# Substitutions in a minibinder against a Nitrobacteraceae N-acetyltransferase domain-containing protein

An asparagine in a short loop between two strands marks this site on an N-acetyltransferase domain-containing protein from Nitrobacteraceae. A 64-residue minibinder meets that loop with its strands and second helix, and both helices reach a nearby proline-serine loop.

Target sequence: MPSELHAPQSFQIGWCRDPDLADTISAMLLAIGDPAYISHAELQYGIADNLGRWADNREARTRQYVASMLSASPDNAEERRVATITINATIVGFALVEITRTNPANPFAILHDVVFSPSVQGLGLGNALFDWLAEQCRAEGVQRFFLESGVDNHRAHAFFKRQGFLQTSIVMMRDL

Starting binder: SYTLKVNGIELSFRTEEDMERFQEVREELRQLMRELEEADEEDAERIRARIFELWELQNELIEQ

Predicted starting complex, target first:
Amino acid sequence: MPSELHAPQSFQIGWCRDPDLADTISAMLLAIGDPAYISHAELQYGIADNLGRWADNREARTRQYVASMLSASPDNAEERRVATITINATIVGFALVEITRTNPANPFAILHDVVFSPSVQGLGLGNALFDWLAEQCRAEGVQRFFLESGVDNHRAHAFFKRQGFLQTSIVMMRDL
Amino acid sequence: SYTLKVNGIELSFRTEEDMERFQEVREELRQLMRELEEADEEDAERIRARIFELWELQNELIEQ
Repeated sequence: MPSELHAPQSFQIGWCRDPDLADTISAMLLAIGDPAYISHAELQYGIADNLGRWADNREARTRQYVASMLSASPDNAEERRVATITINATIVGFALVEITRTNPANPFAILHDVVFSPSVQGLGLGNALFDWLAEQCRAEGVQRFFLESGVDNHRAHAFFKRQGFLQTSIVMMRDL
Repeated sequence: SYTLKVNGIELSFRTEEDMERFQEVREELRQLMRELEEADEEDAERIRARIFELWELQNELIEQ
């Protein structure tokens, strides 16, 4: 019988804060080799030296960042969330999200990172993840979802546009 | 019954043999995922097909 490529029946998306995720998420972030991924966030966290170059201490900084995303948020004003995509309990993708309630009348979400394993290419899991995130955020009263993407990360730009994101601003930097 | 916690998810198995086989397949999947990162397009297609086969095997081993 010919096999069709479908998402396995056990594929699941959910929020998760298990500290045991730290090694897997860190490894998946560190597997990103293309410097086009670098945005101003990687510069501010010391994960990159400049837009063309990962920092020598990238691994240590990445592990610190992931640990902070998995840690309990100290209050509701800035709530860190990790969404995972699993197949048979194996992580094949994740999103690192922050929900900001500094103005409780107008909370918003920030997508800090989203990564998919190459193993799930062509399975439509990107669309599934963003539909799920949108529904979760709407249910919590969050009306807007923001992200930043490296200026040269054209593949990601195309993906985010397909997910309904619009460019609203440009981040600019000057070394001092 | 036989259980294993993976990434915060508790999985159950009908037999110890099924649980051991699941763990063996999980390790093979890790190796294939590492190989996939370095693969050219021809090898990537082949490796993804093998990964899919192993995911289906794992799903059969898990007690629903």

All structures and outcomes are computed, and none is confirmed by experiment. Each variant is made from, and compared with, the template, the best design so far. Substitutions always refer to the binder.

## I9L and F22M

Ile9, in strand 2, rests on target Thr86 and Ala89, while Phe22, in helix 1, grazes target Asn88. With both substitutions, the complex is predicted to be far less stable. No reliable binding arrangement emerges, and although both changes preserve hydrophobicity, either could be responsible.

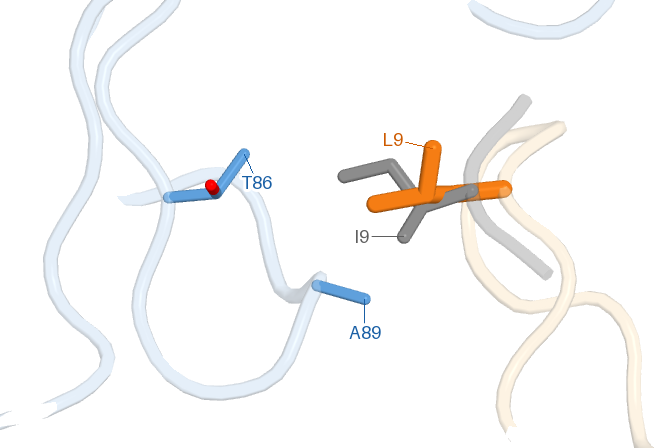
I9L overlaid on the template pose near target Thr86 and Ala89, with the old side chain gray, the new one orange and target residues blue. Only one of the repeated predictions is pictured each time, with dashes for its possible hydrogen bonds; some don't hold up in repeat predictions, and the text doesn't count them.

## F52N and W55Y

In helix 2, Phe52 touches target Leu5, and Trp55 lies against target Pro8, Ile87 and Ser119, its backbone hydrogen-bonded to Asn88. Carrying this pair, the design is expected to be a much weaker binder. Its placement is uncertain, possibly because both replacements shed nonpolar surface.

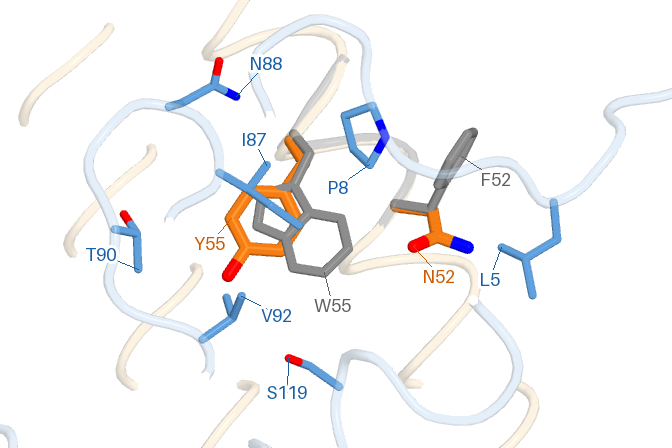
F52N and W55Y overlaid on the template pose near target Leu5, Pro8, Ile87 and Asn88.

## L36A

Leu36, in helix 1, covers target Pro118 and Ser119. The variant appears in the prediction to bind far less strongly than the template. It finds no convincing position, suggesting that alanine is too short to support this loop contact.

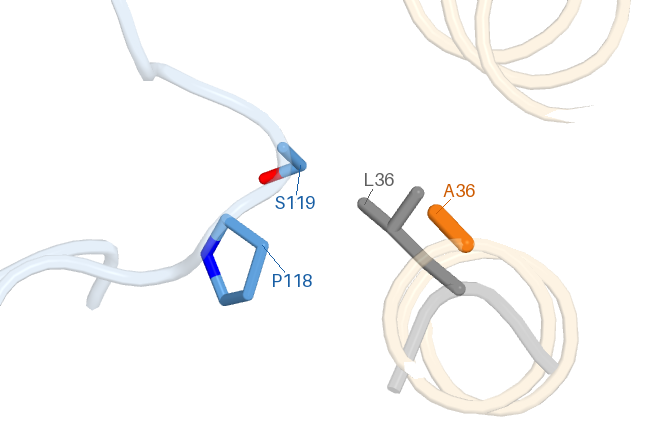
L36A beside target Pro118 and Ser119.

## N7G, Q31R and W55R

Asn7, between the binder's strands, touches target Leu21 and Ile91 and hydrogen-bonds to the Ala89 backbone. Gln31, in helix 1, has no steady partner, and Trp55 meets target Pro8, Ile87 and Ser119. The computed effect is strongly detrimental. The new contacts are unresolved, but a lost hydrogen bond or a charge against nonpolar surface could contribute.

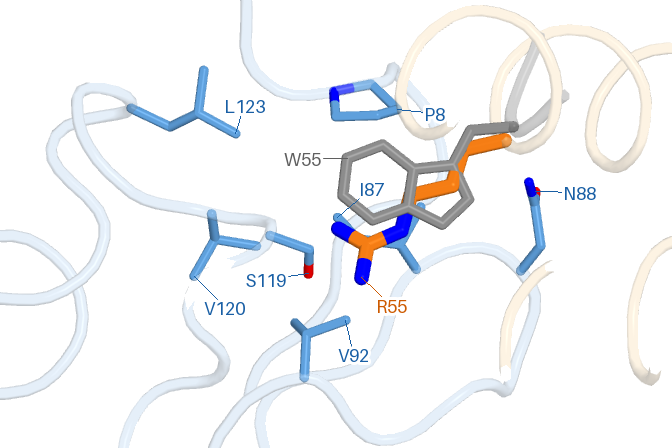
W55R overlaid on the template pose near target Pro8, Ile87 and Val92.

## I9R

Ile9 sits against target Thr86 and Ala89. If it becomes arginine, the modelled complex is less stable. Arg9 hydrogen-bonds to target Gln12 and Thr86 but leaves Ala89. Binder Ile51 and Trp55 lose target Ser119, though Trp55 gains target Val92. The polar bonds apparently fail to repay the lost packing.

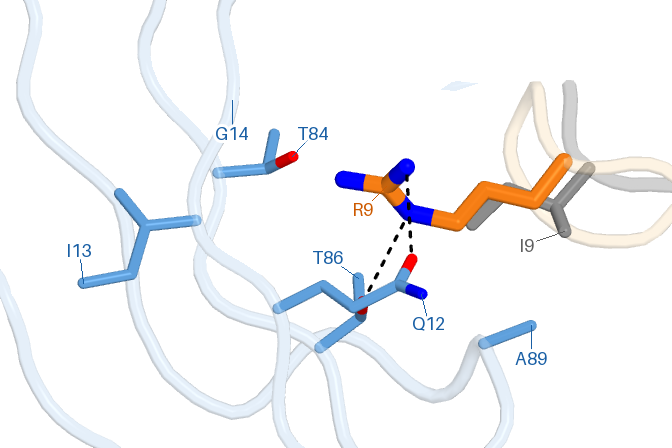
I9R beside target Gln12, Thr86 and Ala89.

## R48L and Q58R

In helix 2, Arg48 hydrogen-bonds to target Gln121 and the Pro118 backbone and touches Ser119, while Gln58 meets target Asn88. With these substitutions, the binder is predicted to be much weaker. No dependable complex forms. Leucine cannot supply arginine's hydrogen bonds, though Q58R may also matter.

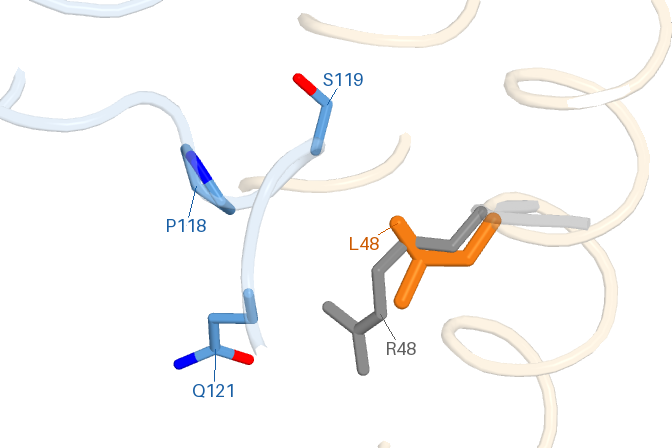
R48L overlaid on the template pose near target Pro118, Ser119 and Gln121.

## G8D and I51F

The backbone of loop residue Gly8 hydrogen-bonds to target Asp18, and Ile51, in helix 2, touches target Ser119. As modelled, this variant binds far less strongly. Its geometry is uncertain, but repulsion between aspartates and crowding by the phenyl ring are both plausible.

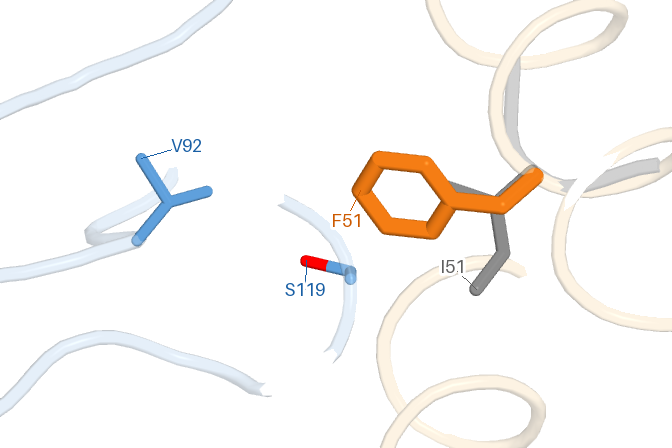
I51F overlaid on the template pose near target Val92 and Ser119.

## N7M and L36I

Asn7 contacts target Leu21, Ala89 and Ile91, and Leu36 covers target Pro118 and Ser119. The predicted effect is severely detrimental, with no trustworthy placement. Methionine lacks asparagine's hydrogen-bonding amide, and isoleucine branches closer to the backbone than leucine, so either could disturb the fit.

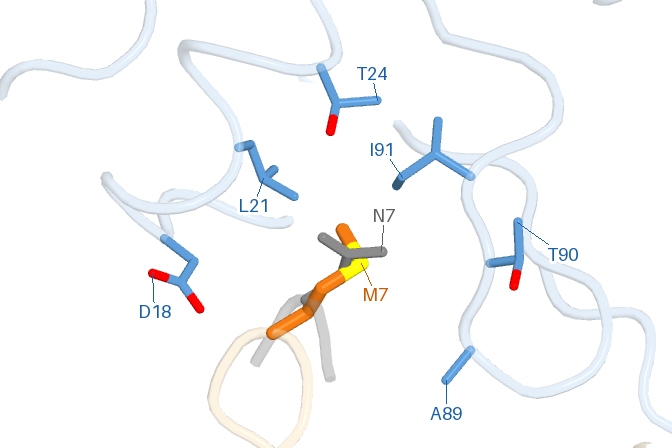
N7M overlaid on the template pose near target Leu21, Ala89 and Ile91.

## E37W

Glu37, in helix 1, only brushes target Ala31. With tryptophan here, the complex is expected to be more stable, and this variant becomes the template. Trp37 lies against target Met28, Ala31, Val115, Ser117 and Pro118. Binder Trp55 trades target Ser119 for Val92, and binder Arg48 stops packing against target Gln121. The indole probably helps by covering a largely nonpolar patch that glutamate leaves unused.

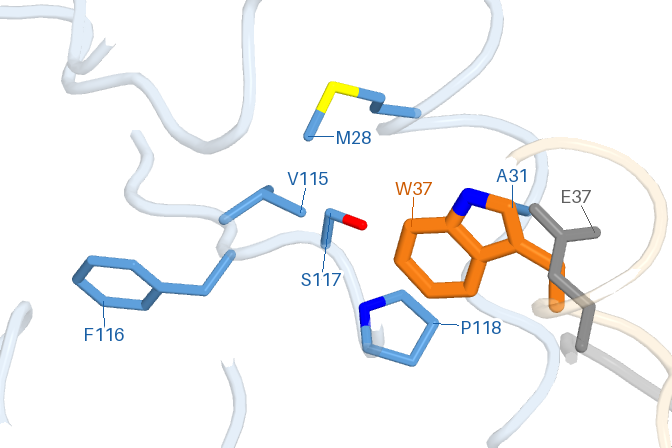
E37W among target Met28, Ala31, Val115 and Pro118.

## F52L and N59L

Phe52 now touches target Leu123, while Asn59, also in helix 2, skims target Asn88. Carrying both leucines, the binder is computed to be much weaker. Its position is unresolved, and the cost could lie in losing the ring, the amide or both.

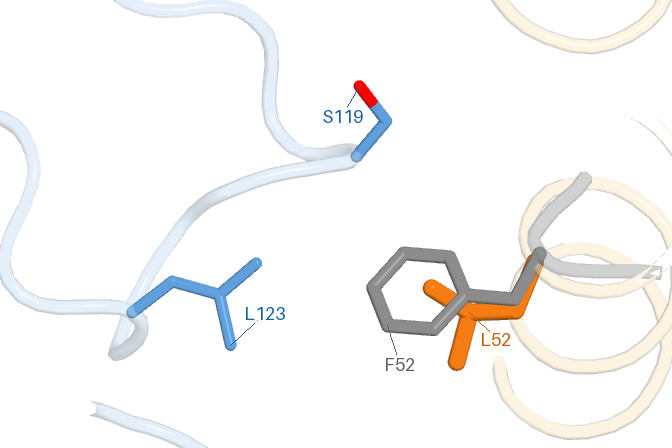
F52L overlaid on the template pose near target Ser119 and Leu123.

## V6I

Val6, in strand 1, rests on target Ala89. The variant is predicted to bind about as strongly as the template, which is retained. Ile6 keeps that contact while binder Ile9 loses target Thr86, so the extra carbon seems to add little.

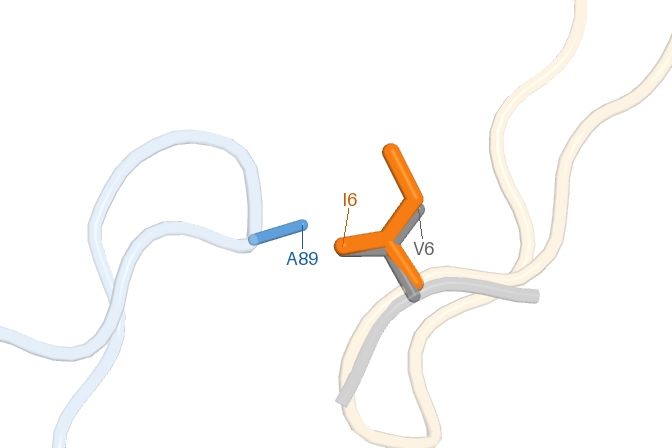
V6I beside target Ala89.

## F22Y and F52W

In this template, Phe22 lies against target Asn88 and Phe52 against target Leu123. The computed effect is favorable, and both substitutions enter the template. Tyr22 hydrogen-bonds to the target's Asn88 backbone. Trp52 reaches target His6, Ala7, Pro8 and Leu123 and hydrogen-bonds to the Ser119 backbone. Either new donor, or the broader ring, could explain the gain.

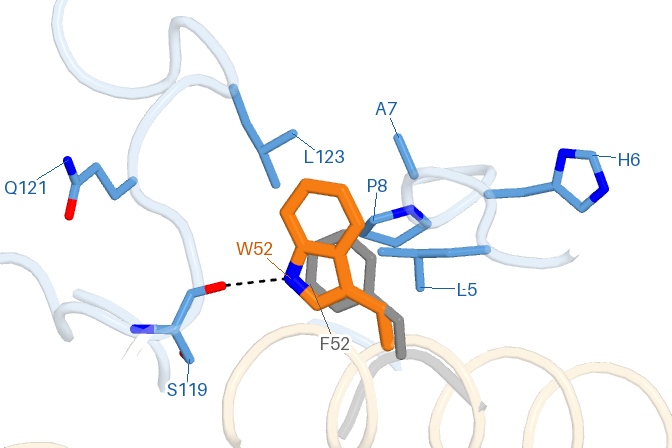
F52W among target His6, Ala7, Pro8, Ser119 and Leu123.

## K5R, V6I and W55F

Lys5, in strand 1, grazes target Asp18, and Val6 meets target Ala89. Trp55 now contacts target Pro8, Ile87, Val92 and Val120. Given these substitutions, the modelled complex is far less stable. No reliable structure is available to explain the loss.

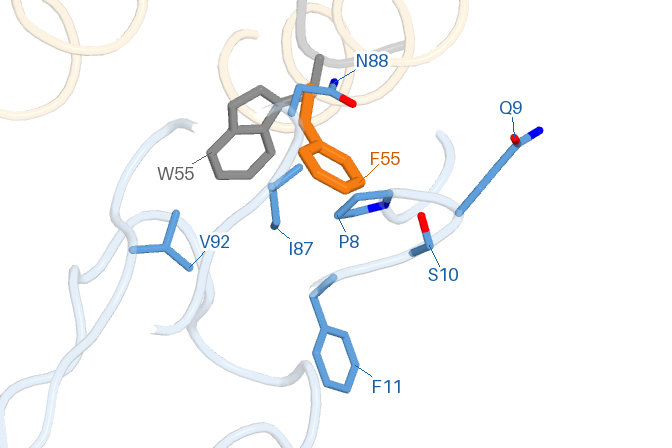
W55F overlaid on the template pose near target Pro8, Ile87 and Val92.

## V6T, W37E and W52F

Val6 touches target Ala89, Trp37 covers the patch around target Met28, and Trp52 spans target His6 to Pro8 and Leu123. So altered, the binder is expected to be much weaker. It has no well-defined placement. Reversing the favorable E37W probably contributes, although its share is not isolated.

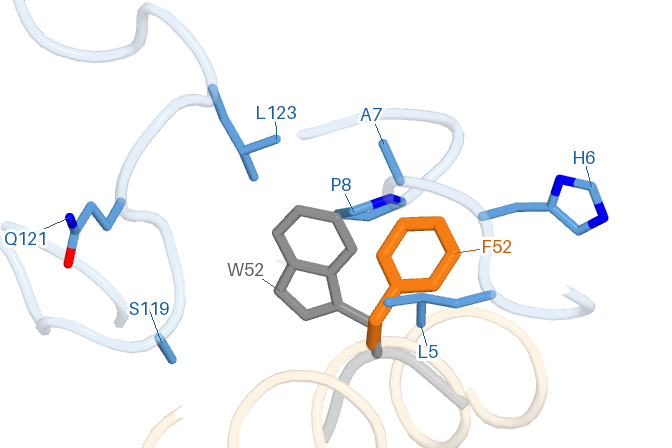
W52F overlaid on the template pose near target His6, Pro8 and Leu123.

## L11H

Leu11, in strand 2, leans on target Ala89. This variant appears in the prediction to bind far less strongly. Its contacts cannot be assigned, but a polar imidazole likely suits the alanine methyl group poorly.

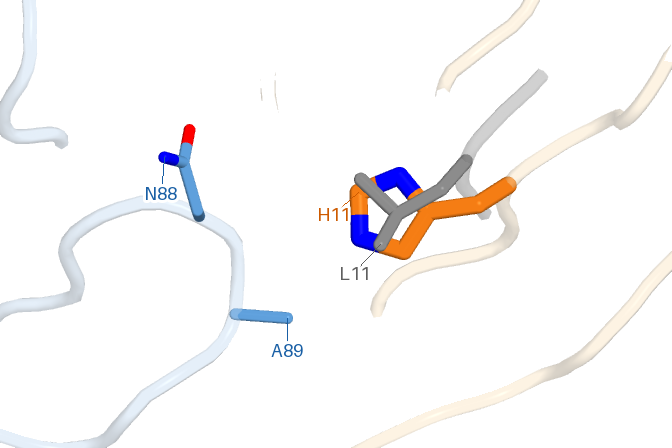
L11H beside target Asn88 and Ala89.

## V6I, W52F and W55F

Val6 meets target Ala89, Trp52 spans target His6 to Pro8 and Leu123, and Trp55 covers target Pro8, Ile87, Val92 and Val120. The predicted effect is favorable, and the variant becomes the template. Ile6 keeps target Ala89, Phe52 retains only target Leu123, and Trp37 loses target Ser117. Phe55 settles against target Gln9, Ile87 and Thr90, preserving its backbone bond to Asn88.

Since V6I and W55F fare badly alongside Arg5 and Trp52, that earlier loss may stem from K5R or from pairing Trp52 with Phe55, a helical turn away.

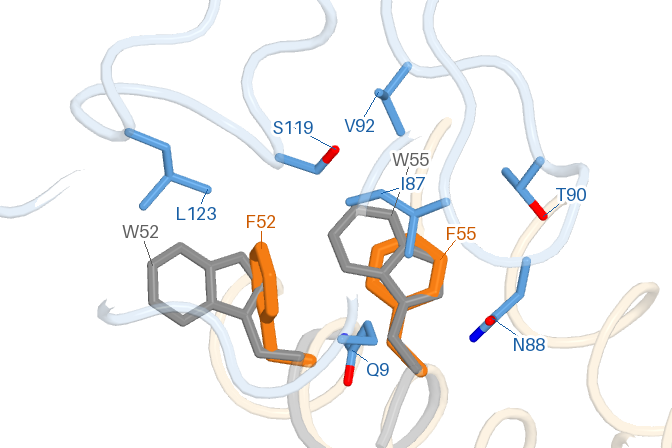
W52F and W55F among target Gln9, Ile87, Thr90 and Leu123.

## W37I and I62T

Trp37 covers target Met28, Ala31, Val115 and Pro118, and Ile62, near the binder's C-terminus, touches target Asn88. With both replaced, the complex is predicted to be far less stable. Ile37 reaches only target Ala31, and Thr62 makes no steady contact. Binder Leu11 loses target Ala89, while Phe52 gains target Gln9 and Asn59 hydrogen-bonds to target Asn88. Reduced nonpolar coverage at either substituted position probably outweighs these gains.

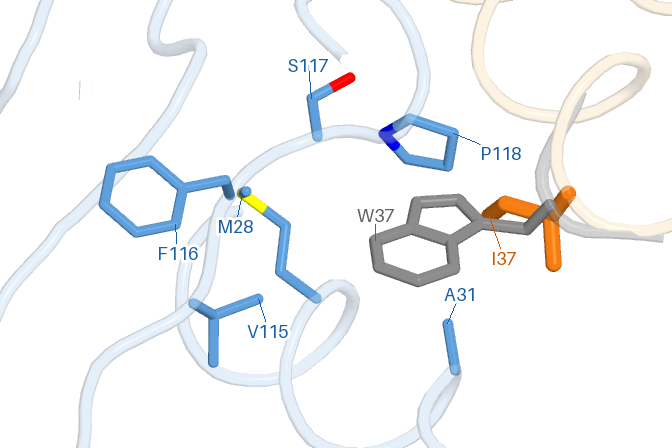
W37I among target Met28, Ala31, Val115 and Pro118.

## The design carrying V6I, F22Y, E37W and W55F

The best design overall carries these substitutions. It has a confidently modelled interface and is predicted to bind far better than the starting binder.

Final sequence: SYTLKINGIELSFRTEEDMERYQEVREELRQLMRELWEADEEDAERIRARIFELFELQNELIEQ

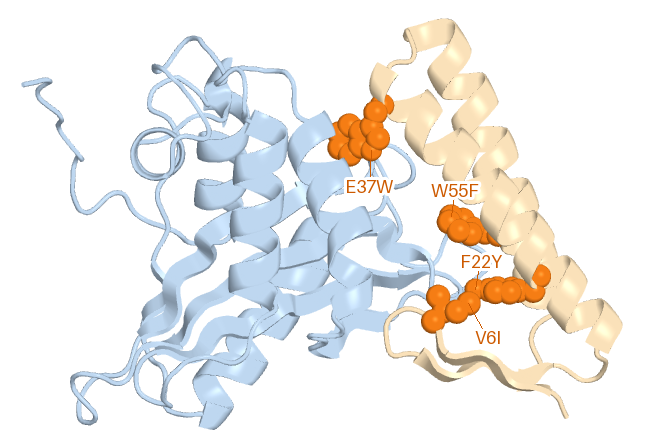
The final complex, with the target pale blue, the binder pale orange and side chains that differ from the start as orange spheres.

The predictions favor a binder that encloses the target's Asn88-Ala89 loop. Aliphatic residues at binder positions 6, 9 and 11 surround the alanine, Asn7 and Tyr22 hydrogen-bond to the loop's backbone, and Gln58 and Ile62 rest against the asparagine. At the target's Pro118-Ser119 loop, they favor keeping binder Leu36 and, on less direct evidence, Arg48 and Ile51.

The clearest single predicted gain is tryptophan at binder position 37, over target Met28, Ala31, Val115 and Pro118. Binder positions 52 and 55 appear to need aromatic rings chosen as a pair, with two phenylalanines in the best design. The predictions disfavor polar or charged residues at positions 9 and 11, a small side chain at 36 and glutamate at 37. Variants that remove a ring at 37, 52 or 55 also fare poorly, though always alongside other substitutions.